# Shaping a nanobody against a Microbulbifer methyltransferase

The starting design is a nanobody of 119 residues with no reliably predicted way of sitting on its target, the methylated-DNA--[protein]-cysteine S-methyltransferase of Microbulbifer. All structures and binding effects described here are computed predictions, not measurements.

Target sequence: MLFYQEFDTPVGQVIVAADQSSLAALCFASAIDQNRIEPSWQQHGTPLLLRCHEQLQQYFRRERREIDLPCRHVGTEFQKMVWRKLRDIPFGQTWTYGQLAHSLGRPESVRAVGQAIRANPLPIILPCHRVIGSDNSIKGHPGGAAVKESLLNFEAFGFG

Starting nanobody: EVQLVESGGGLVQPGGSLRLSCAASGFTFSLYQMSWVRQAPGKGLEWVSYISPNGAWTNYADSVKGRFTISRDNSKNTLYLQMNSLRAEDTASYYCARFIIPDPNGGVWGQGTLVTVSS

Predicted starting complex, target first:
Amino acid sequence: MLFYQEFDTPVGQVIVAADQSSLAALCFASAIDQNRIEPSWQQHGTPLLLRCHEQLQQYFRRERREIDLPCRHVGTEFQKMVWRKLRDIPFGQTWTYGQLAHSLGRPESVRAVGQAIRANPLPIILPCHRVIGSDNSIKGHPGGAAVKESLLNFEAFGFG
Amino acid sequence: EVQLVESGGGLVQPGGSLRLSCAASGFTFSLYQMSWVRQAPGKGLEWVSYISPNGAWTNYADSVKGRFTISRDNSKNTLYLQMNSLRAEDTASYYCARFIIPDPNGGVWGQGTLVTVSS
């Protein structure tokens, strides 16, 4: 059973889903592919979801640089490897897709890394927005280019 | 093609006001956050203000809080900066920006408009 809540943020409305013990999904209302709430999800402000909202507010006020809450990752072993590695990219910094692939010991897997980035179930929390093209191009984000650009601008200069 | 064109700069006395405009084209303006950044002579880029896509969230650098107001009109694809109580230290080129990177030629920026605050 997953519970969900909707929160307003500077990058738009987000929908966060969790079970009793861990965060499961963060979706952007502006993204067509991810704005659907599963029929089995129940809207309820659980203690975990309320803590998530508080930490997202703190993040967008630059009072914290990471969301420190338990998460579950459902995906292939490669996807989970990529998602865990995202946490190594510090707030306000970026890596290229090639740098991320190299750091995983998989330098030929740049396309597959990009696919895993687009499949990230917990954007912001797992900071896939910090991965960009070597030409500074913006691609492959669950919230789309506009959300990714907003998150990068926020981390570089701040707002909120 | 993406274009951002600033206007409204000029010479103004300390304590005066100016309103800057930025006309956007070549992208769906209402989907993107927008910022104002500035560069004073001999200094690096300074972020000035931010506004979210629907306008519900704004923020300002401490140096301009209470004096500057960012706004947008998504129906006209236009971003604004109302600058009041101007000071000599506000003298700078002001840029409208969608995506900010350290190199103005590398991001999504306008060409800038010069504001000079001088008695």
């Amino acid at each position: 059973m997953l519970f969900y809540q909707e929160f307003d943020t500077p990058v738009g409305q987000v929908i966060v889903a969790a079970d009793q013990s861990s965060l499961a999904a963060l979706c952007f209302a502006s993204a067509i592919d991810q704005n659907r709430i599963e029929p089995s999800w129940q809207q309820h402000g659980t203690p975990l979801l309320l803590r998530c909202h508080e930490q997202l507010q703190q993040y967008f006020r630059r009072e914290r640089r990471e969301i420190d809450l338990p998460c579950r990752h459902v995906g292939t072993e490669f996807q989970k490897m990529v998602w865990r590695k995202l946490r190594d990219i510090p707030f306000g910094q970026t890596w290229t897709y090639g740098q991320l692939a190299h750091s995983l010991g998989r330098p030929e897997s740049v396309r597959a890394v990009g696919q895993a980035i687009r499949a990230n179930p917990l954007p912001i929390i797992l900071p896939c927005h910090r991965v960009i093209g070597s030409d500074n191009s913006i691609k492959g984000h669950p919230g789309g280019a506009a959300v990714k650009e907003s998150l990068l601008n926020f981390e570089a200069f701040g707002f909120g | 093609e993406v274009q951002l064109v600033e206007s409204g700069g000029g010479l103004v006395q300390p304590g005066g006001s100016l309103r800057l405009s930025c006309a956007a084209s070549g992208f769906t303006f209402s989907l993107y956050q927008m910022s104002w950044v500035r560069q004073a002579p001999g200094k690096g880029l300074e972020w000035v203000s931010y506004i979210s896509p629907n306008g519900a969230w704004t923020n300002y650098a401490d140096s301009v809080k209470g004096r500057f107001t960012i706004s947008r009109d998504n129906s006209k694809n236009t971003l604004y900066l109302q600058m009041n109580s101007l000071r000599a230290e506000d003298t700078a080129s002001y840029y409208c920006a969608r995506f900010i990177i350290p190199d103005p030629n590398g991001g999504v920026w306008g060409q800038g408009t010069l504001v000079t605050v001088s008695s």

Residues are numbered sequentially along each chain, not by an antibody scheme. Every change is in the binder, whose three variable loops are CDR1, CDR2 and CDR3. Each variant is built from the running best, initially the starting design, and compared with it.

## The binding loops

Q: How do Tyr32 to Arg, Asn59 to Val and Phe99 to Ile together affect this binder?

A: The variant probably underperforms the starting design and is dropped. It gives up aromatic rings in CDR1 and CDR3, but neither design can be placed reliably on the target, so contacts cannot explain the loss.

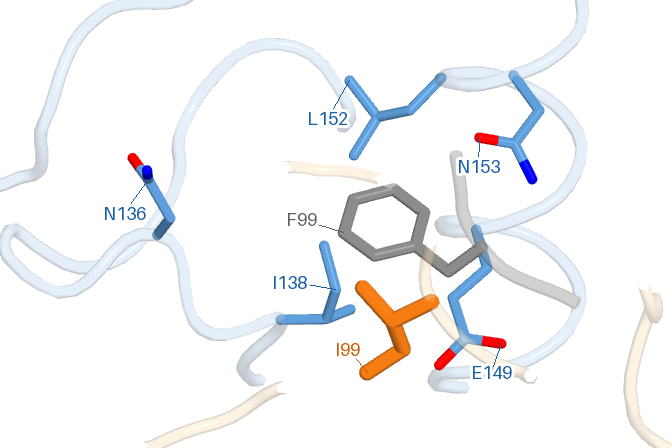
Phe99 to Ile near target Ile138, Glu149 and Leu152, with the old side chain gray, the new one orange and the target's residues blue. The close-ups each come from a single predicted structure, whose polar contacts are dashed; some don't hold up in repeat predictions, and the text doesn't count them.

Q: What is the net effect of changing Asn59 to Thr?

A: Essentially none is predicted, and Asn59 stays. One small polar side chain replaces another in CDR2, and the binder's placement remains uncertain.

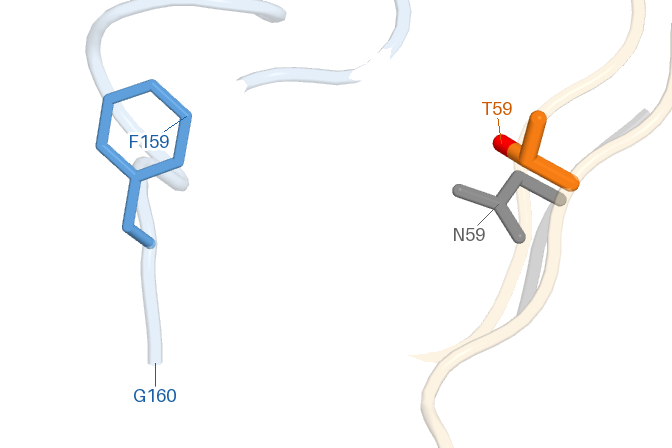
Asn59 to Thr, with target Phe159 and Gly160.

Q: Does a variant with Tyr50 to Asp, Trp57 to Gly and Asn59 to Ser bind more tightly?

A: No, it is predicted to bind less tightly and is set aside. Removing two large rings from CDR2 may cost useful surface, though there is no dependable model of the complex to check this against.

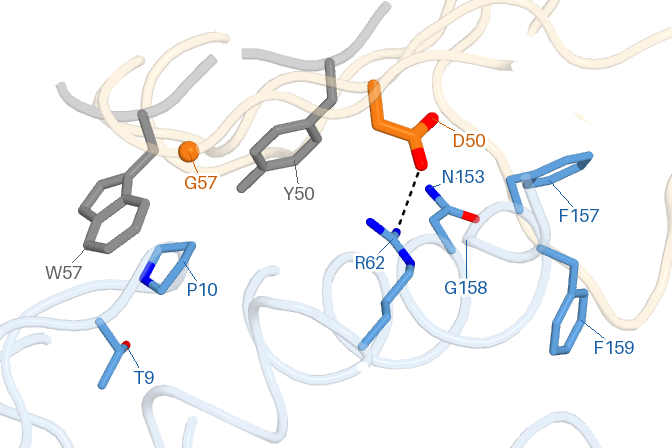
Tyr50 to Asp and Trp57 to Gly, with target Thr9, Pro10, Arg62 and Phe157.

Q: Is the Gln33 to Leu variant worse at binding than the running best?

A: No, it is predicted to be far better and becomes the running best. The binder now settles into a defined position. Leu33, in CDR1, lies against Ser150, Asn153 and Phe154 of a target helix, and its backbone hydrogen-bonds to Ser150 and Asn153. Leucine is close to glutamine in size but has no polar amide to satisfy when buried, which probably suits a spot beside a phenylalanine ring.

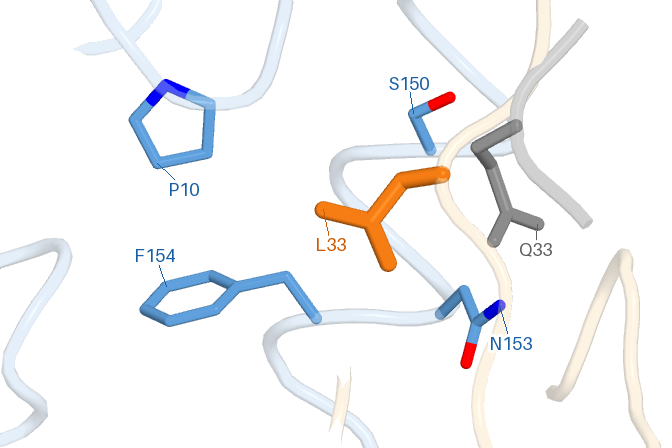
Gln33 to Leu, with target Pro10, Ser150, Asn153 and Phe154.

## CDR3 and the target helix

Q: What is the binding outcome of Trp57 to Phe, Ile100 to Phe and Pro102 to Leu?

A: A large predicted reduction, so none is kept. In CDR2, Phe57 covers target Asp8, Thr9 and Pro10 as tryptophan does. In CDR3, Phe100 retains isoleucine's contacts with target Ala156 and Phe157 but loses Asn153, while Leu102, like the proline, only grazes the target. Binder Asp103 also leaves target Asn136. The contacts suggest a poorer CDR3 fit, without isolating either change there.

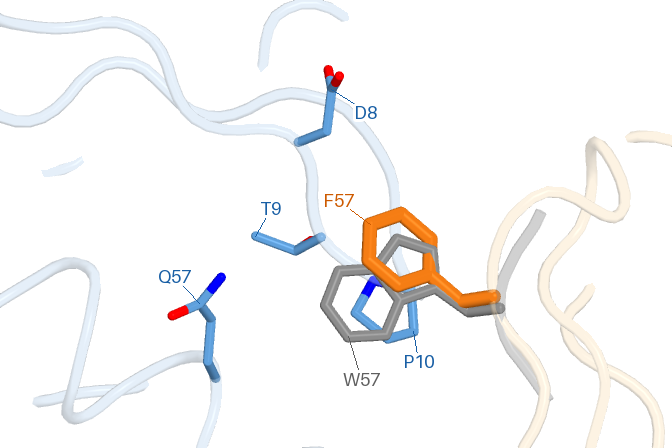
Trp57 to Phe, with target Asp8, Thr9 and Pro10.

Q: How does Arg98 to Phe compare with the running best?

A: It probably underperforms by a wide margin, and Arg98 stays. This CDR3 arginine forms a salt bridge with target Glu149, which an uncharged ring cannot do. The backbone hydrogen bond to target Asn153 survives, binder Tyr32 gains a hydrogen bond to Glu149, and binder Trp109 meets target Phe157. These gains apparently fail to offset the missing charge pair and the lost contact between binder Asp103 and target Asn136.

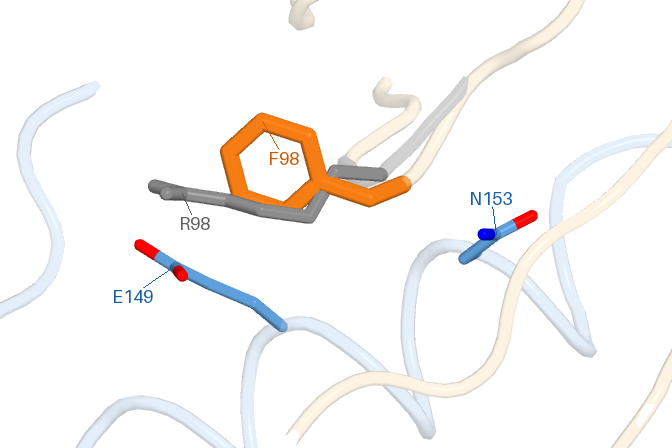
Arg98 to Phe, with target Glu149 and Asn153.

Q: What is the net effect of Leu31 to Tyr, Arg98 to Ser and Phe99 to Lys?

A: A large net loss in predicted binding, and the variant is discarded. Tyr31 in CDR1 meets target Ala146 more fully than leucine does, but Ser98 gives up the salt bridge. Lys99 touches only target Glu149, whereas phenylalanine also reaches Ile138 and Leu152. Binder Ile101 and Asp103 lose contacts with target Asn136 too. Losing both the charge pair and nonpolar packing is a plausible cause.

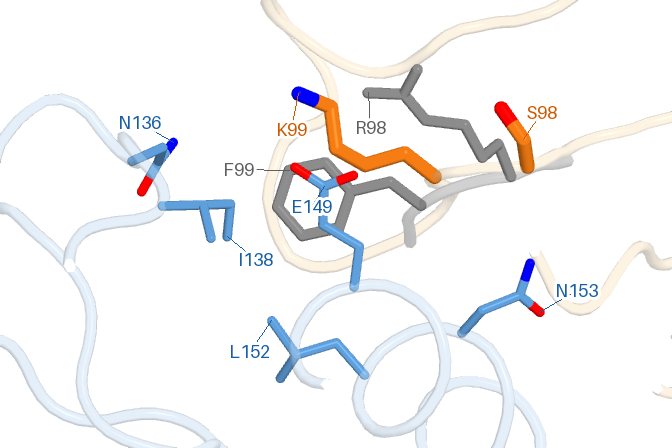
Phe99 to Lys and Arg98 to Ser, with target Ile138, Glu149, Leu152 and Asn153.

Q: Do Trp57 to Phe, Phe99 to Arg and Pro104 to Lys make binding tighter?

A: Yes, modelled binding is tighter, and all three changes carry forward. Arg99 loses target Leu152 but still lies along Ile138 and Glu149, and it adds a hydrogen bond to the backbone of Asn136. Phe57 keeps the same partners, and CDR3 position 104 has no lasting contact before or after. Binder Asn59 gains a hydrogen bond to the backbone of target Phe60, while binder Ile100 and Asp103 lose some contacts. Arginine's long stem and polar tip may help, but the gain belongs to the set.

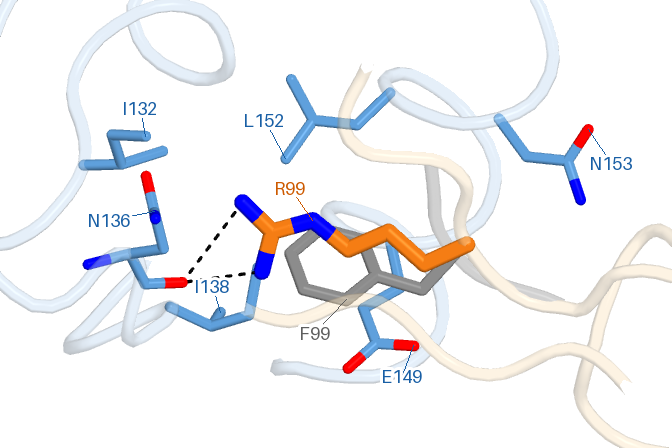
Phe99 to Arg, with target Asn136, Ile138, Glu149 and Leu152.

Q: Is the Ser35 to Tyr variant worse at binding than the running best?

A: Yes, it is predicted to be far worse, so Ser35 stays. This small CDR1 residue hydrogen-bonds to target Asn153. Tyrosine instead leans on Asn153 and bonds to the backbone of target Phe154. Meanwhile, binder Tyr32, Leu33 and Tyr50 lose their packing against target Glu149, Asn153 and Pro10, respectively. The ring probably needs more room than the site offers and displaces its neighbours.

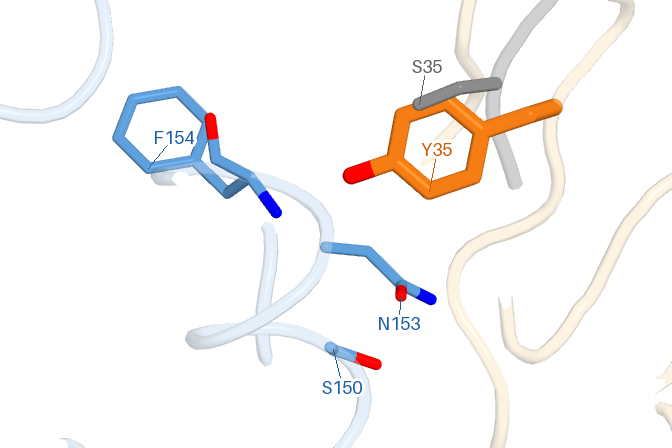
Ser35 to Tyr, with target Ser150, Asn153 and Phe154.

Q: What is the binding outcome of Arg99 to Glu?

A: A large reduction in computed binding, and the change is rejected. Arginine bonds to the backbone of target Asn136 and rests against Ile138 and Glu149; with glutamate, the binder can no longer be placed reliably. Repulsion from the negatively charged Glu149 is a likely reason, although the new contacts are unknown.

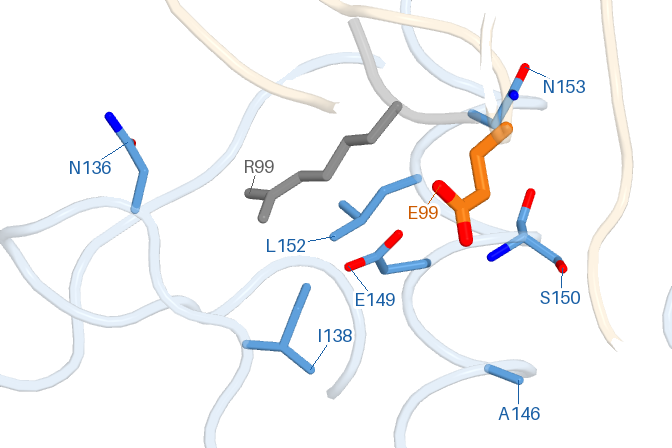
Arg99 to Glu, overlaid on the earlier design's pose, with target Asn136, Ile138 and Glu149.

Q: How do Pro53 to Gly, Arg99 to Tyr and Asn105 to Lys affect this binder?

A: The variant probably outperforms the running best and takes its place. Tyr99 keeps the hydrogen bond to the backbone of target Asn136 and the contacts with Ile138 and Glu149, and it recovers Leu152. Gly53 in CDR2 only brushes target Pro10, as proline does, and Lys105 in CDR3 loses the bond that asparagine's backbone makes to Asn136.

Elsewhere, binder Ile100, Pro102 and Trp109 gain packing against target Thr94 for the proline, Asn153 for the isoleucine and Phe157 for the tryptophan, while binder Asn59 loses its bond to target Phe60. Tyrosine may combine phenylalanine's packing with arginine's hydrogen bonding, though its share of the gain is not isolated.

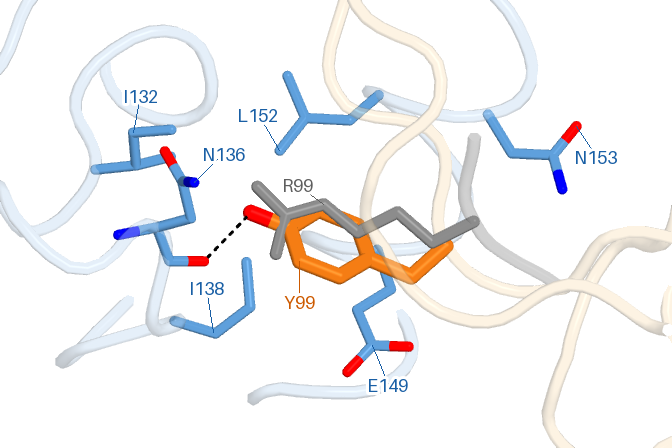
Arg99 to Tyr, with target Asn136, Ile138, Glu149 and Leu152.

Q: What is the net effect of changing Pro102 to Gly?

A: No real effect is expected, and Pro102 stays. Proline rests against target Gly92, Thr94 and Leu152. Glycine trades that for a hydrogen bond between its backbone and that of target Phe157, which binder Asp103 now also touches. A more flexible loop seems to find a comparable arrangement.

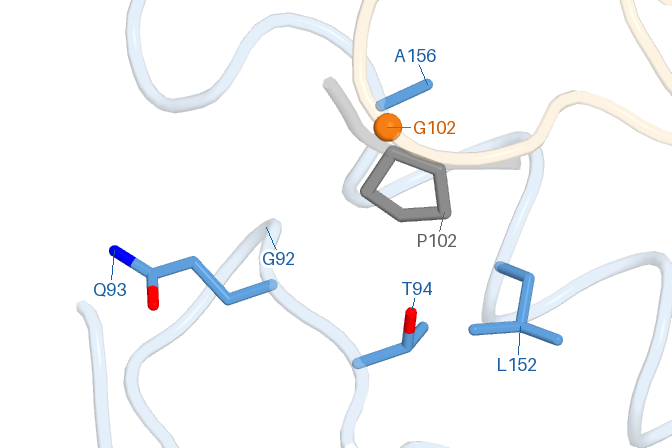
Pro102 to Gly, with target Gly92, Thr94 and Leu152.

## CDR1 and CDR2 alongside CDR3

Q: Does a variant with Leu33 to Gln, Phe57 to Trp and Tyr99 to Phe bind more tightly?

A: No, it is predicted to bind much less tightly and is dropped. Gln33 hydrogen-bonds to target Asn153 but loses the contact with Phe154 and the backbone bond to Ser150. Phe99 loses target Asn136 and Leu152, while Trp57 adds a bond to the backbone of target Thr9. Binder Leu45, Tyr50 and Ser52 lose contacts as Ile100 and Ile101 gain some. Position 33 is the leading suspect, because the opposite change alone gives a large predicted gain.

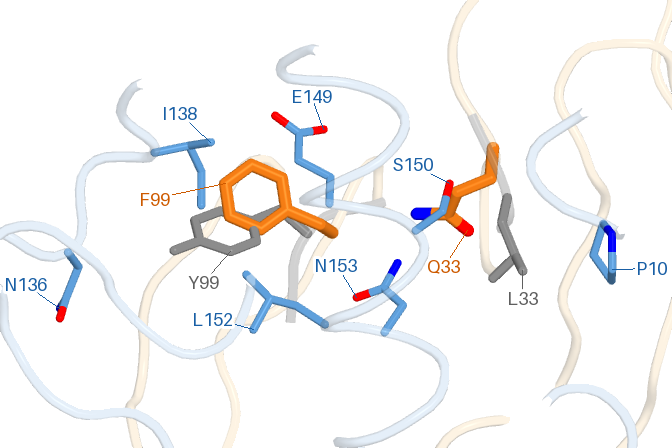
Tyr99 to Phe and Leu33 to Gln, with target Asn136, Ser150, Leu152 and Asn153.

Q: Is the Ser35 to Thr variant worse at binding than the running best?

A: No, it is modelled as roughly equivalent, and Ser35 remains. Threonine preserves the hydrogen bond to target Asn153 and adds packing there. Gains and losses elsewhere appear to cancel: binder Leu33 picks up a backbone bond to Asn153, for example, while binder Tyr99 loses its bond to target Asn136. The site seems to have room for an extra methyl group, though not for tyrosine's ring.

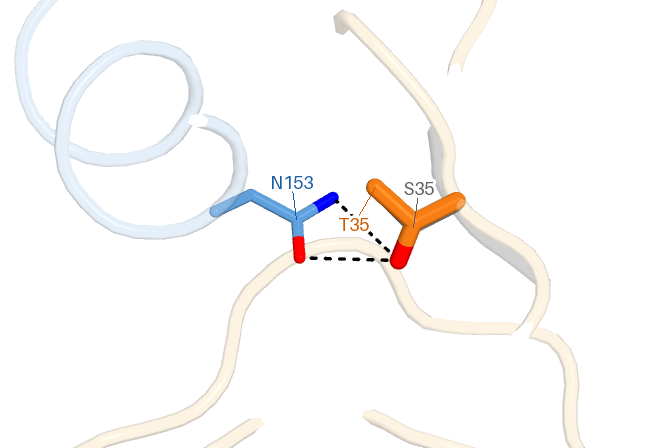
Ser35 to Thr, with target Asn153.

Q: What is the binding outcome of Leu31 to Ile, Phe57 to Gln and Pro102 to Asn?

A: A large predicted reduction, leaving the running best unchanged. Ile31 still meets target Ala146. Gln57 keeps target Thr9 and Pro10 and bonds to the Thr9 backbone, but loses Asp8. Asn102 merely skims target Thr94, giving up proline's packing, and binder Tyr99 and Ile100 also lose contacts. Since position 102 tolerates glycine, the missing ring at 57 may matter most, but asparagine could carry its own cost.

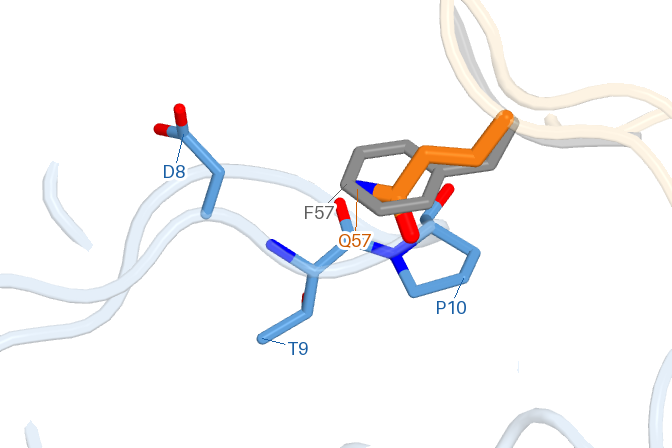
Phe57 to Gln, with target Asp8, Thr9 and Pro10.

## Around target Glu149

Q: How does a variant with Tyr32 to Pro, Tyr99 to Ile and Asp103 to Asn compare with the running best?

A: It probably underperforms and is not kept. Tyr32 lies against target Ala146 and Glu149, whereas proline only grazes Ser150. Ile99 retains target Glu149 but loses Asn136, Ile138 and Leu152. Position 103 makes only glancing contact either way. The shorter side chains at 32 and 99 probably cover too little of the target.

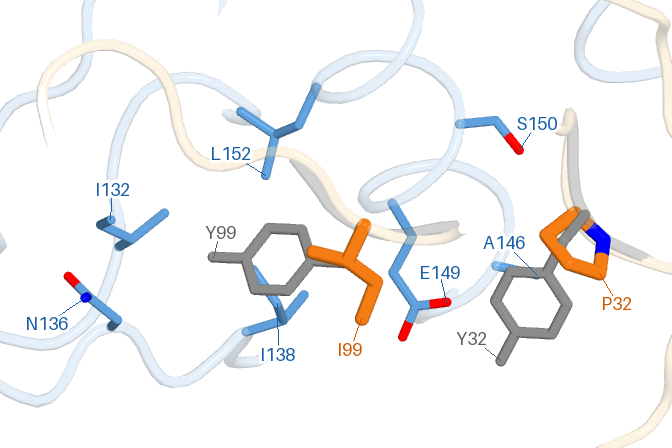
Tyr99 to Ile and Tyr32 to Pro, with target Ile138, Ala146, Glu149 and Leu152.

Q: What is the net effect of Tyr99 to Glu, Ile100 to Phe and Pro102 to Val?

A: A large net loss in computed binding, so the running best stands. Glu99 loses target Asn136 and Leu152 and puts its negative charge close to Glu149. Phe100 again loses target Asn153, and Val102 exchanges proline's partners for target Ala156. Charge repulsion would fit the earlier result for glutamate alone, although the other two changes may contribute.

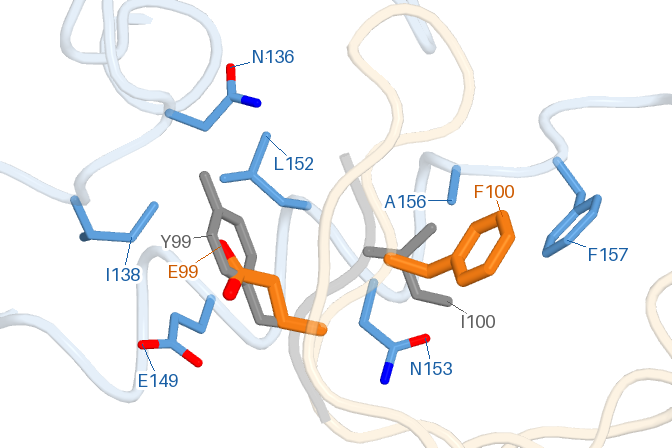
Tyr99 to Glu and Ile100 to Phe, with target Ile138, Glu149, Asn153 and Phe157.

## The whole interface

The best design overall carries Gln33 to Leu, Pro53 to Gly, Trp57 to Phe, Phe99 to Tyr, Pro104 to Lys and Asn105 to Lys. It is predicted to bind far better than the start, with a confidently modelled interface.

Final nanobody: EVQLVESGGGLVQPGGSLRLSCAASGFTFSLYLMSWVRQAPGKGLEWVSYISGNGAFTNYADSVKGRFTISRDNSKNTLYLQMNSLRAEDTASYYCARYIIPDKKGGVWGQGTLVTVSS

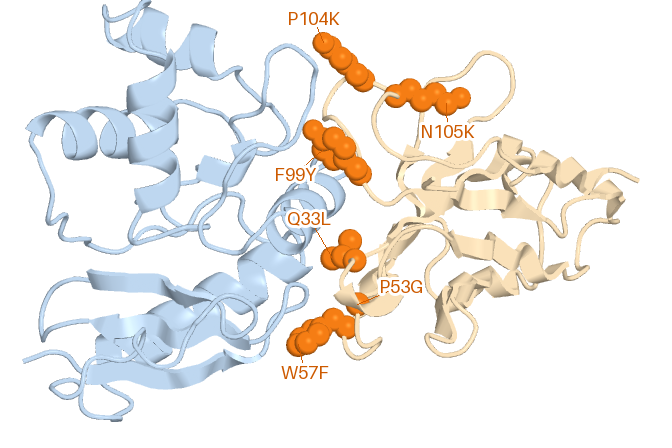
The whole final complex, with the target pale blue, the binder pale orange and the side chains that differ from the start as orange spheres.

The predictions favor a binder that covers the target helix from Ala146 to Phe154 and reaches the loops beside it. Single changes give the clearest guidance: a nonpolar leucine at binder position 33 against target Phe154, a small hydroxyl side chain at 35 for target Asn153, and arginine at 98 to pair with target Glu149.

Combined changes suggest tyrosine at 99, spanning target Ile138 and Leu152 while bonding to the Asn136 backbone. They also point to an aromatic ring at 57 over target Asp8, Thr9 and Pro10, and to isoleucine at 100. Binder Tyr32 and Tyr50 add packing, and framework residues Val37, Leu45, Trp47 and Trp109 gather around target Phe157, though no variant tests that cluster. Gly53, Lys104 and Lys105 make little contact and have no separately shown benefit.

The predictions disfavor a negative charge at 99, a bulky ring at 35, glutamine at 33 and loss of the salt bridge at 98. They also caution against trading good packing for a new hydrogen bond, since several variants gain one and still fall well behind.